Scientist: The target is a DUF4158 domain-containing protein from Actinomycetes, possibly just one domain of it, and the binder is an antibody Fv.

Target: MDLDELVEHWTLLKDEQVLVSGKRGATRLGFAVLLKFYTQYGRFPRGRFELSGEAVEFVARQVQVPASELDVYEWSGRTIEYHRA

Starting design: VH: QVQLVQSGAEVKKPGSSVKVSCKASGYTFTFYPTSWVRQAPGQGLEYLGIISPYWDETNYNEKFKGRVTITADKSTSTAYMELSSLRSEDTAVYYCARVRNKPSHTNPGMDVWGQGTMVTVSS VL: DVVMTQSPLSLPVTLGQPASISCRSSQSLYESNVGNSLYWFQQRPGQSPRRLIYKASNRSSGVPDRFSGSGSGTDFTLKISRVEAEDVGVYYCMQDREFPFTFGQGTKLEIK

In silico complex, binder last:
């Protein structure tokens, strides 16, 4: 994924930063990643395999949460449903 | 220069196993899945499975369930495919390929391929 | 599994003439906001496959503009406007909408 694609599709916009601001740790990173995926695809990922390491690391830097914290974040449909806006 | 370099050709007996390596260079190995595809002589392409080193996650084509094992060594940027209980129909060229995950809007799919590894299974 | 069906399987073509290869999927490959998860690969004799087209219609870097892809949903076409000698090889469509990823049977393009 090139830098232009990361910036265009995986940068948290001002309104999106507000949505993540009350969350911490794995939840903040997980929510941010799901939010950006949703804005691109109109759905949630079917599993972690649909999330590139480049995109996850790019979002992780923006929310200042280590990407390793996503290992404990539940990606199941039920967790995703709780985060729907 | 993104590159995938595979291990050399192998000649195997039926019932044995083969392990093919695929060393990545020129990119961050852990950010991209690696897929394995094979091609029997004169035949089409057949998908075996995929590993994401980022998530430590593998998925296999059910057709090969129980016989194929795909692994990765992050410290050497190398993916491996092992096929067990070899039969003559497993004679094929085995390819690894880097996968750019969706949602890459500009360059998704298997964009870089290794040179292929011929595995010959004969008695 | 999503079944990918190519036609023709053998395609003899005169140099400089157009060529057209069809690929049909057993399920829609279209996804809103993504497009079609359909790819075309070229495999020249003795070489590894090379991605020509991604998302049904986008040429990969370094692929000549005589190659074009079209179609949506379940019906896709690869066209070569003027076949050159270097175009000899086997062409595969592939989908990655559903796991496992699947290929068409291949179309062998030859110069007659």
């Amino acid at each position: 994924m090139d830098l232009d694609e990361l910036v265009e599709h995986w940068t948290l916009l001002k309104d999106e930063q507000v949505l993540v601001s009350g969350k911490r740790g794995a939840t903040r990173l997980g929510f941010a990643v799901l939010l950006k995926f949703y804005t691109q695809y109109g759905r949630f990922p079917r599993g972690r395999f649909e999330l590139s390491g480049e995109a996850v690391e790019f979002v992780a830097r923006q929310v200042q949460v280590p990407a390793s914290e996503l290992d404990v974040y539940e990606w199941s449909g039920r967790t995703i449903e709780y985060h729907r806006a | 220069q993104v590159q995938l370099v595979q291990s050399g050709a192998e000649v195997k007996k039926p019932g044995s196993s083969v392990k093919v390596s695929c060393k990545a260079s020129g990119y961050t190995f852990t950010f991209y899945p690696t897929s394995w595809v094979r091609q029997a002589p004169g035949q089409g392409l057949e998908y075996l499975g995929i590993i994401s080193p980022y998530w430590d996650e593998t998925n296999y084509n059910e057709k090969f369930k129980g016989r194929v094992t795909i692994t990765a060594d992050k410290s050497t940027s190398t993916a491996y495919m092992e096929l067990s209980s070899l039969r003559s129909e497993d004679t094929a060229v085995y390819y690894c390929a880097r996968v750019r995950n969706k949602p890459s809007h500009t360059n998704p799919g298997m964009d870089v391929w290794g040179q292929g590894t011929m595995v010959t299974v004969s008695s | 599994d999503v079944v990918m069906t190519q036609s023709p399987l053998s395609l003899p073509v005169t140099l400089g003439q157009p060529a057209s290869i069809s690929c049909r999927s057993s399920q829609s490959l279209y996804e809103s906001n993504v497009g079609n998860s359909l790819y075309w690969f070229q495999q020249r004799p003795g070489q590894s496959p090379r991605r020509l087209i991604y998302k049904a219609s986008n040429r990969s870097s370094g692929v000549p503009d005589r190659f074009s892809g079209s179609g949506s949903g379940t019906d896709f076409t690869l066209k070569i406007s003027r076949v050159e000698a270097e175009d000899v090889g086997v062409y595969y469509c592939m989908q990655d909408r559903e796991f496992p990823f699947t290929f068409g049977q291949g179309t062998k393009l030859e110069i007659k």

What is the site like?

Colleague: It is largely helical, with acidic Glu5, Glu54 and Glu57, aromatic Phe37 and Tyr41, and basic Arg43 and Arg48. Binder residues carry HC or LC, for heavy or light chain; unprefixed residues are the target's. Numbering is sequential along each chain. All structures and outcomes here come from computation, not experiment.

Scientist: The first step combines HC p.Phe31Leu, p.Tyr32Gly and p.Tyr54Val with LC p.Val34Thr. Is that favourable for binding?

Colleague: Strongly unfavourable, by prediction. The three HC aromatics originally cover the helix from Gly53 to Glu57, the tyrosines hydrogen-bonding to its glutamates, while LC Val34 rests against Tyr41. Smaller side chains probably surrender that coverage, but the variant cannot be placed reliably.

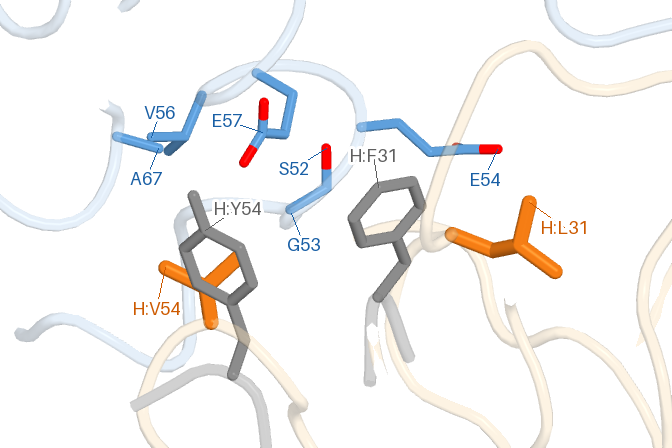
HC p.Phe31Leu and p.Tyr54Val near Gly53 and Glu57, with old side chains gray, new ones orange and target residues blue. Each close-up shows one of several predicted models, with close polar atoms joined by dashes; the discussion ignores those that don't recur across predictions.

Scientist: With HC p.Pro103Phe, p.Thr106Ser and p.Pro108Arg plus LC p.Asn33Lys, is binding tightened or loosened?

Colleague: Tightened, in the model, so this becomes the incumbent, the design to build on and beat. HC Phe103 keeps proline's contacts with Phe37 and Tyr41, reaches Arg43 and Glu50, and adds a backbone hydrogen bond to Tyr41. HC Ser106 still bonds to Glu5, LC Lys33 still meets Tyr41, and HC 108 has no lasting contact either way. HC 103 plausibly contributes, though no change is isolated.

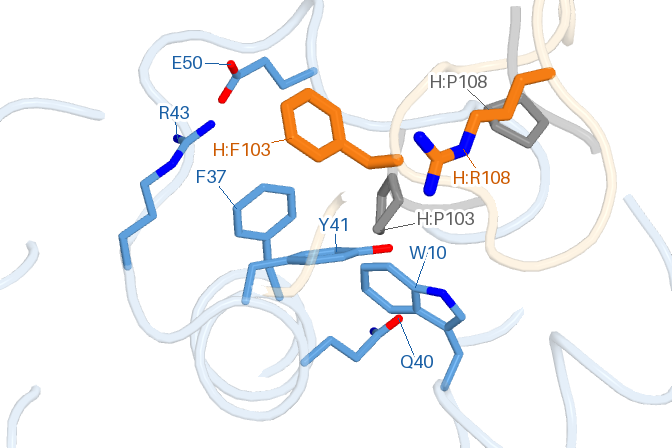
HC p.Pro103Phe and p.Pro108Arg, shown with Phe37, Tyr41, Arg43 and Glu50.

Scientist: Suppose I order HC p.Phe31Tyr, p.Asn101Thr, p.Phe103Gly and p.His105Pro. Better or worse?

Colleague: Far worse; predicted binding drops, and no dependable pose emerges. Glycine removes the HC 103 ring, and proline cannot reproduce the side-chain hydrogen bonds from HC His105 to Gln40 and Tyr41. Either could matter.

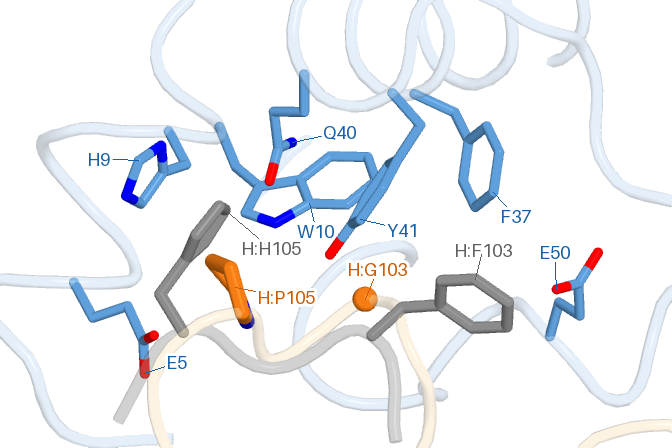
HC p.Phe103Gly and p.His105Pro near Glu5, Phe37 and Tyr41.

Scientist: How would you classify HC p.Ser52Leu, p.Asn101Ser and p.Phe103Arg with LC p.Glu31Asp?

Colleague: Highly detrimental to computed affinity, with the new contacts uncertain. Arginine at HC 103 would put positive charge where phenylalanine touches Arg43, and the shorter LC Asp31 might miss glutamate's salt bridge to that same arginine.

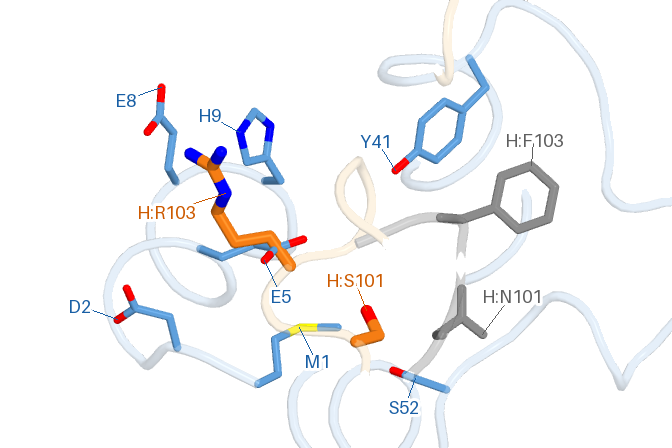
HC p.Phe103Arg and p.Asn101Ser overlaid on the earlier pose, with Glu5, Tyr41 and target Ser52.

Scientist: Do HC p.Phe31Tyr and p.Phe103Val bring stronger binding?

Colleague: No, modelled binding weakens. HC Tyr31 keeps its helix contacts and adds a backbone bond to Gly53, but HC Val103 retains only Phe37. Losing Tyr41, Arg43 and Glu50 there may outweigh new salt bridges elsewhere.

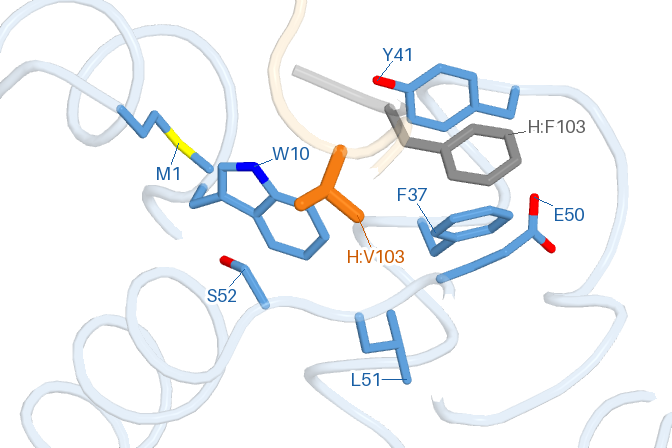
HC p.Phe103Val beside Phe37, Tyr41 and Glu50.

Scientist: Would I regret ordering HC p.Tyr54Trp with p.Phe103Pro?

Colleague: Probably; expected binding gets much worse, without a trustworthy pose. Tryptophan lacks the hydroxyl that HC Tyr54 offers Glu57, and proline gives up both the aromatic ring and the backbone NH at HC 103. I can't apportion the loss.

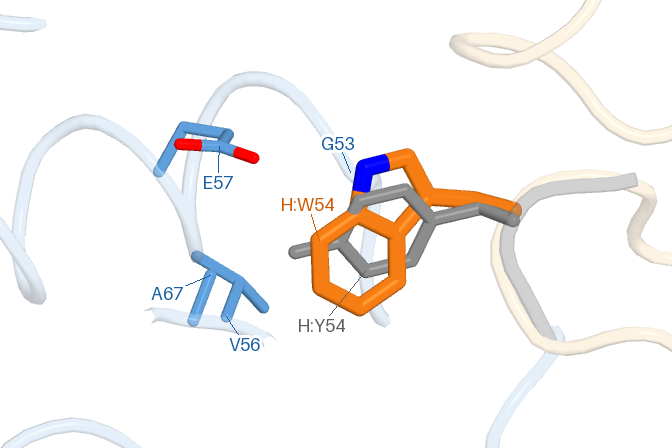
HC p.Tyr54Trp beside Val56, Glu57 and Ala67.

Scientist: Are LC p.Lys33Gln and p.Val34Leu favourable or unfavourable?

Colleague: Unfavourable, as predicted here. Both incumbent residues lie against Tyr41. Leucine stays there, whereas glutamine only grazes Gln40 and Tyr41, suggesting poorer coverage of the ring.

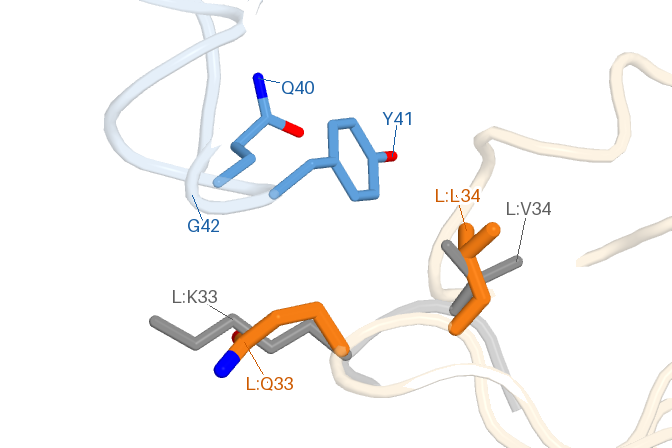
LC p.Lys33Gln and p.Val34Leu near Gln40 and Tyr41.

Scientist: Do HC p.Ser52Tyr, p.His105Leu and p.Asn107Ser with LC p.Val34Gly tighten or loosen binding?

Colleague: They loosen it, by the look of the model. HC Tyr52 keeps the Phe49 contact, and HC 107 stays unengaged. HC Leu105 loses Glu5 and histidine's side-chain hydrogen bonds, while LC Gly34 leaves Tyr41. New salt bridges from HC Arg108 to Asp2 and Glu5 apparently cannot compensate.

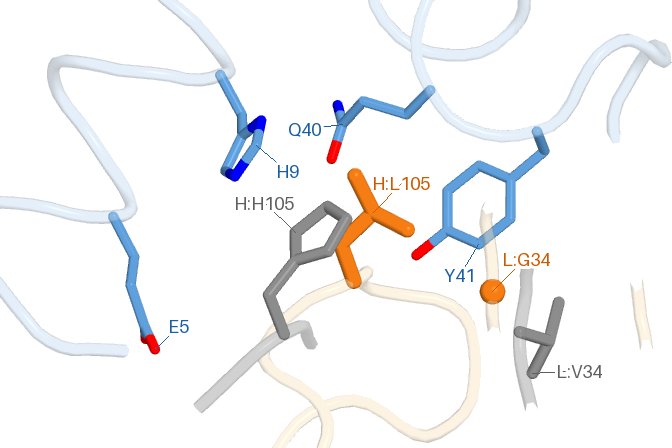
HC p.His105Leu and LC p.Val34Gly near Glu5, His9, Gln40 and Tyr41.

Scientist: Does HC p.Ser52Phe with p.Phe103Val bind better or worse than the incumbent?

Colleague: Better; predicted binding improves, and both changes carry forward. HC Phe52 meets Phe49 as serine does, presumably with more nonpolar surface. HC Val103 gives up Phe37 and Arg43 but this time keeps Glu50 and Tyr41, backbone bond included. HC Lys102 also reaches Phe49, and LC Glu31 gains a salt bridge to Arg46. Given the earlier valine step, its effect may depend on its neighbours.

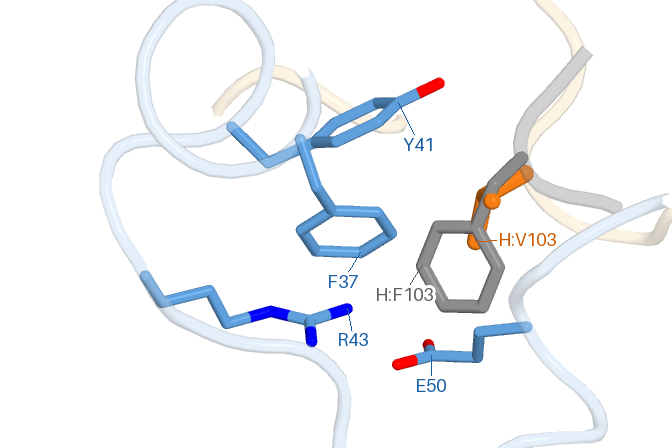
HC p.Phe103Val with Phe37, Tyr41, Arg43 and Glu50.

Scientist: Are HC p.Tyr32Ile and p.His105Tyr enhancing, neutral or detrimental?

Colleague: Severely detrimental, by computation. HC Ile32 loses the hydrogen bond to Glu54 and scarcely reaches it. HC Tyr105 holds Glu5 and His9 but loses Gln40 and Tyr41, so two polar anchors seem to suffer together.

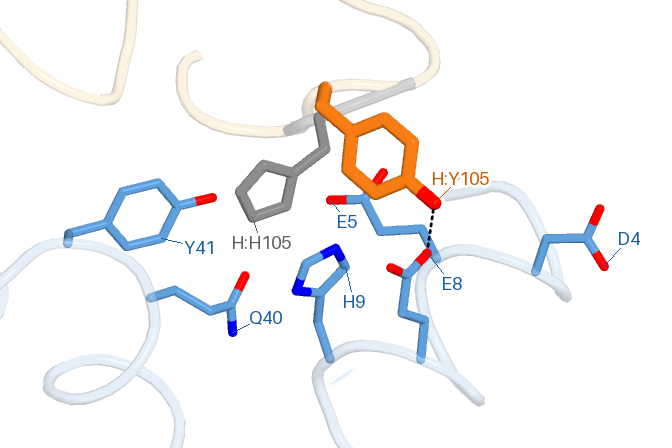
HC p.His105Tyr near Glu5, His9, Gln40 and Tyr41.

Scientist: Does stronger binding result from HC p.Phe31Tyr, p.Asn101Thr and p.Ser106Asp with LC p.Glu31Asp?

Colleague: No, predicted binding weakens greatly, and the pose is unresolved. HC Ser106 hydrogen-bonds to Glu5, which aspartate would probably repel. Shortening LC Glu31 could also strain its bridges to Arg43 and Arg46.

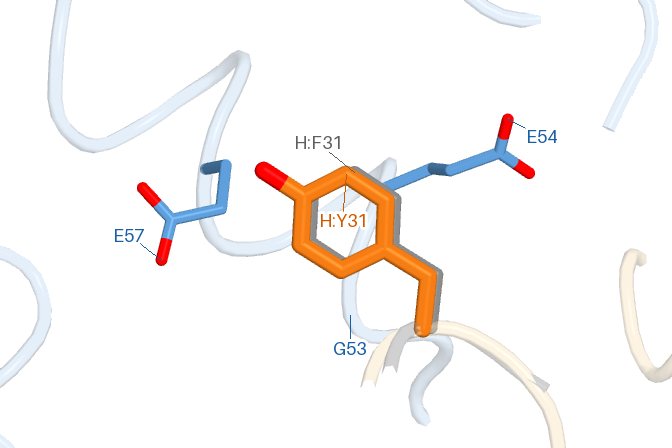
HC p.Phe31Tyr overlaid on the earlier pose, with Gly53, Glu54 and Glu57.

Scientist: Is HC p.His105Ser with LC p.Lys33Tyr an order I'd regret?

Colleague: Probably; modelled binding is far worse. HC Ser105 bonds to Glu5 but abandons His9, Gln40 and Tyr41. LC Tyr33 spreads from Tyr41 onto Gln40 and Gly42, seemingly too little to replace the histidine's network.

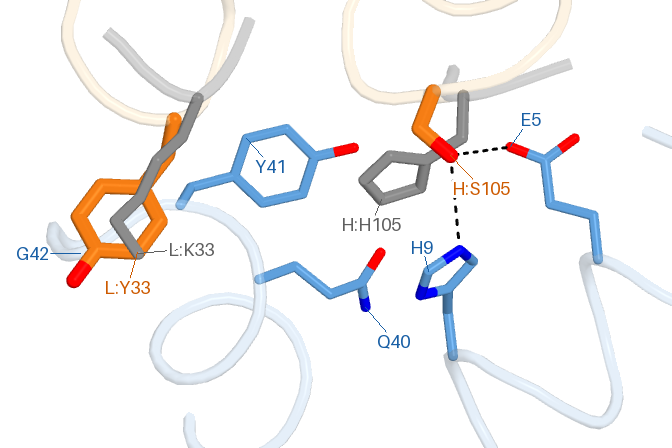
HC p.His105Ser and LC p.Lys33Tyr near Glu5, Gln40 and Tyr41.

Scientist: Is HC p.Phe31Met with LC p.Lys33Val favourable or unfavourable?

Colleague: Neither; the prediction looks neutral, and the incumbent stays. Methionine covers Gly53, Glu54 and Glu57 like phenylalanine, and valine keeps Tyr41. Packing appears to matter more here than a ring or a charge.

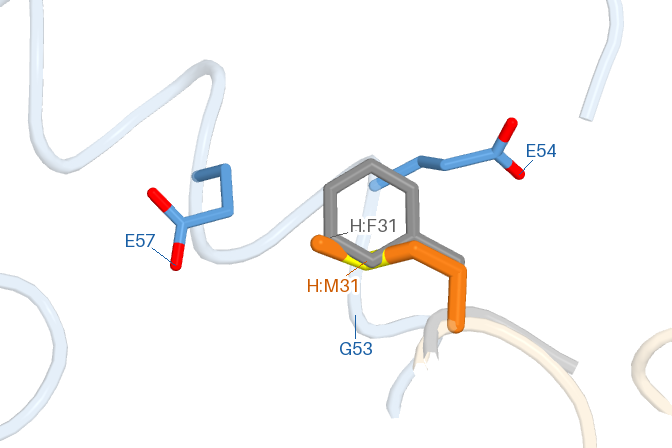
HC p.Phe31Met beside Gly53, Glu54 and Glu57.

Scientist: With HC p.Val103Phe and p.His105Phe, tightened or loosened?

Colleague: Greatly loosened, in the model. HC Phe103 regains Phe37 and Arg43, but HC Phe105 loses Gln40 and Tyr41, and HC Lys102 leaves Phe49. A ring without histidine's hydrogen-bonding nitrogens is probably insufficient.

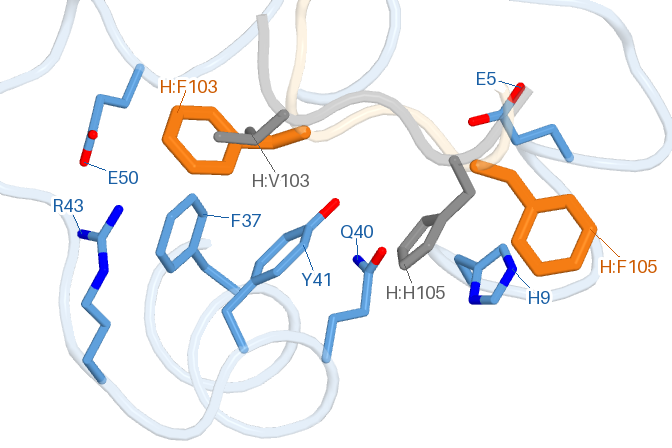
HC p.His105Phe and p.Val103Phe near His9, Phe37, Gln40 and Tyr41.

Scientist: If I order HC p.Tyr54Trp with LC p.Ser60Ala, is binding better or worse?

Colleague: Neither; it is predicted to be about the same, so the incumbent remains. HC Trp54 keeps Gly53 and Val56 and trades Glu57 for Ala67, while LC 60 makes no stable contact. The tyrosine's hydrogen bond thus looks replaceable.

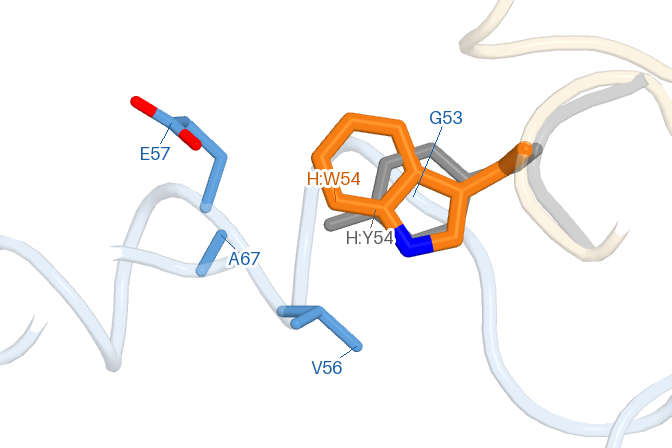
HC p.Tyr54Trp with Gly53, Val56, Glu57 and Ala67.

Scientist: How would you classify HC p.Tyr54Trp with p.His105Tyr?

Colleague: Detrimental to expected affinity. HC Trp54 again gains Ala67 and loses its hydrogen bond. HC Tyr105 keeps histidine's packing, but swaps the bonds to the Gln40 and Tyr41 side chains for one to the Gln40 backbone. Since the previous step tolerates tryptophan, tyrosine is the likelier cause.

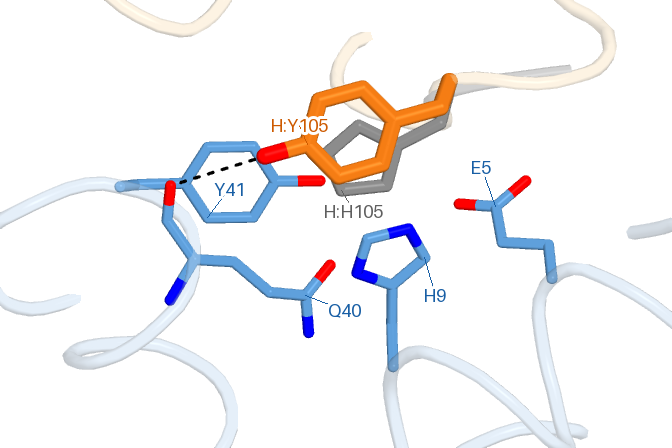
HC p.His105Tyr with Glu5, His9, Gln40 and Tyr41.

Scientist: Do HC p.Val103Gln and p.His105Val strengthen binding?

Colleague: No, computed binding weakens sharply. HC Gln103 shifts from Tyr41 toward Phe49 and Leu51, HC Val105 touches only His9, and HC Ser106 loses its backbone bond to Glu5. The loop seems to lose its hold on Tyr41.

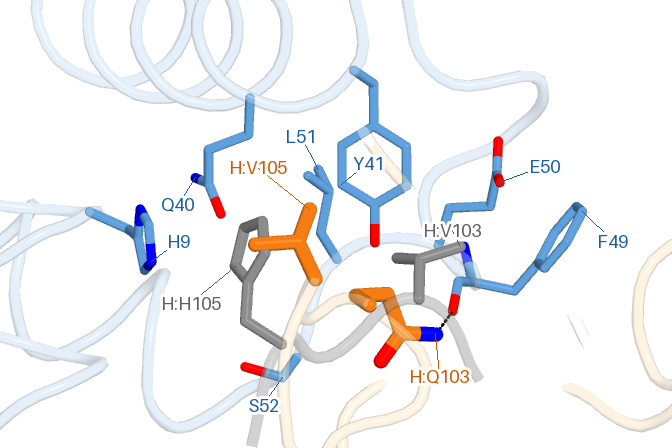
HC p.Val103Gln and p.His105Val near His9, Tyr41, Phe49 and Glu50.

Scientist: Which design is best overall?

Colleague: The one carrying HC p.Ser52Phe, p.Pro103Val, p.Thr106Ser and p.Pro108Arg with LC p.Asn33Lys. It is predicted to bind far better than the start, with moderate confidence in its interface.

Final design: VH: QVQLVQSGAEVKKPGSSVKVSCKASGYTFTFYPTSWVRQAPGQGLEYLGIIFPYWDETNYNEKFKGRVTITADKSTSTAYMELSSLRSEDTAVYYCARVRNKVSHSNRGMDVWGQGTMVTVSS VL: DVVMTQSPLSLPVTLGQPASISCRSSQSLYESKVGNSLYWFQQRPGQSPRRLIYKASNRSSGVPDRFSGSGSGTDFTLKISRVEAEDVGVYYCMQDREFPFTFGQGTKLEIK

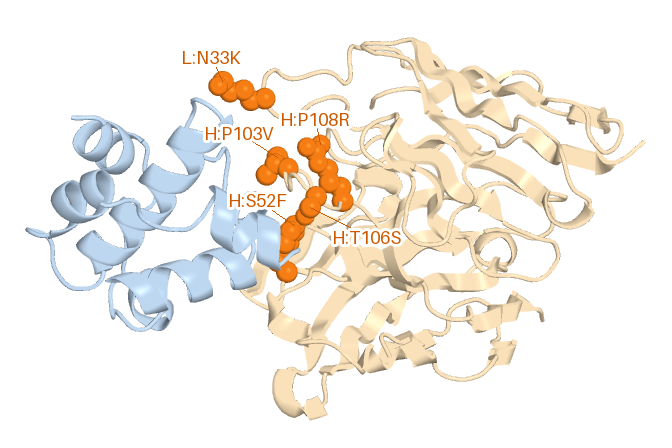
The final complex, target pale blue and binder pale orange, with side chains that differ from the start as orange spheres.

Scientist: So what does this target want from a binder?

Colleague: The predictions favour histidine at HC 105, linking Glu5, His9, Gln40 and Tyr41, flanked by small hydroxyl side chains that bond to Glu5. Every variant replacing it fares worse, though always alongside other changes. They also favour phenylalanine at HC 52 against Phe49, paired with a hydrophobic HC 103 whose backbone bonds to Tyr41.

Along the Gly53 helix, bulky side chains suit HC 31 and HC 54, with HC Tyr32 bonding to Glu54. HC Trp55, never varied, lies against Leu51, Val56, Leu70 and Trp75. LC 33 and LC 34 cover Tyr41, while LC Glu31 and HC Glu57 pair with the target's arginines.

The predictions argue against stripping the aromatics from that helix and, more tentatively, against an acid beside Glu5, a shorter acid at LC 31, or glycine, proline or arginine at HC 103.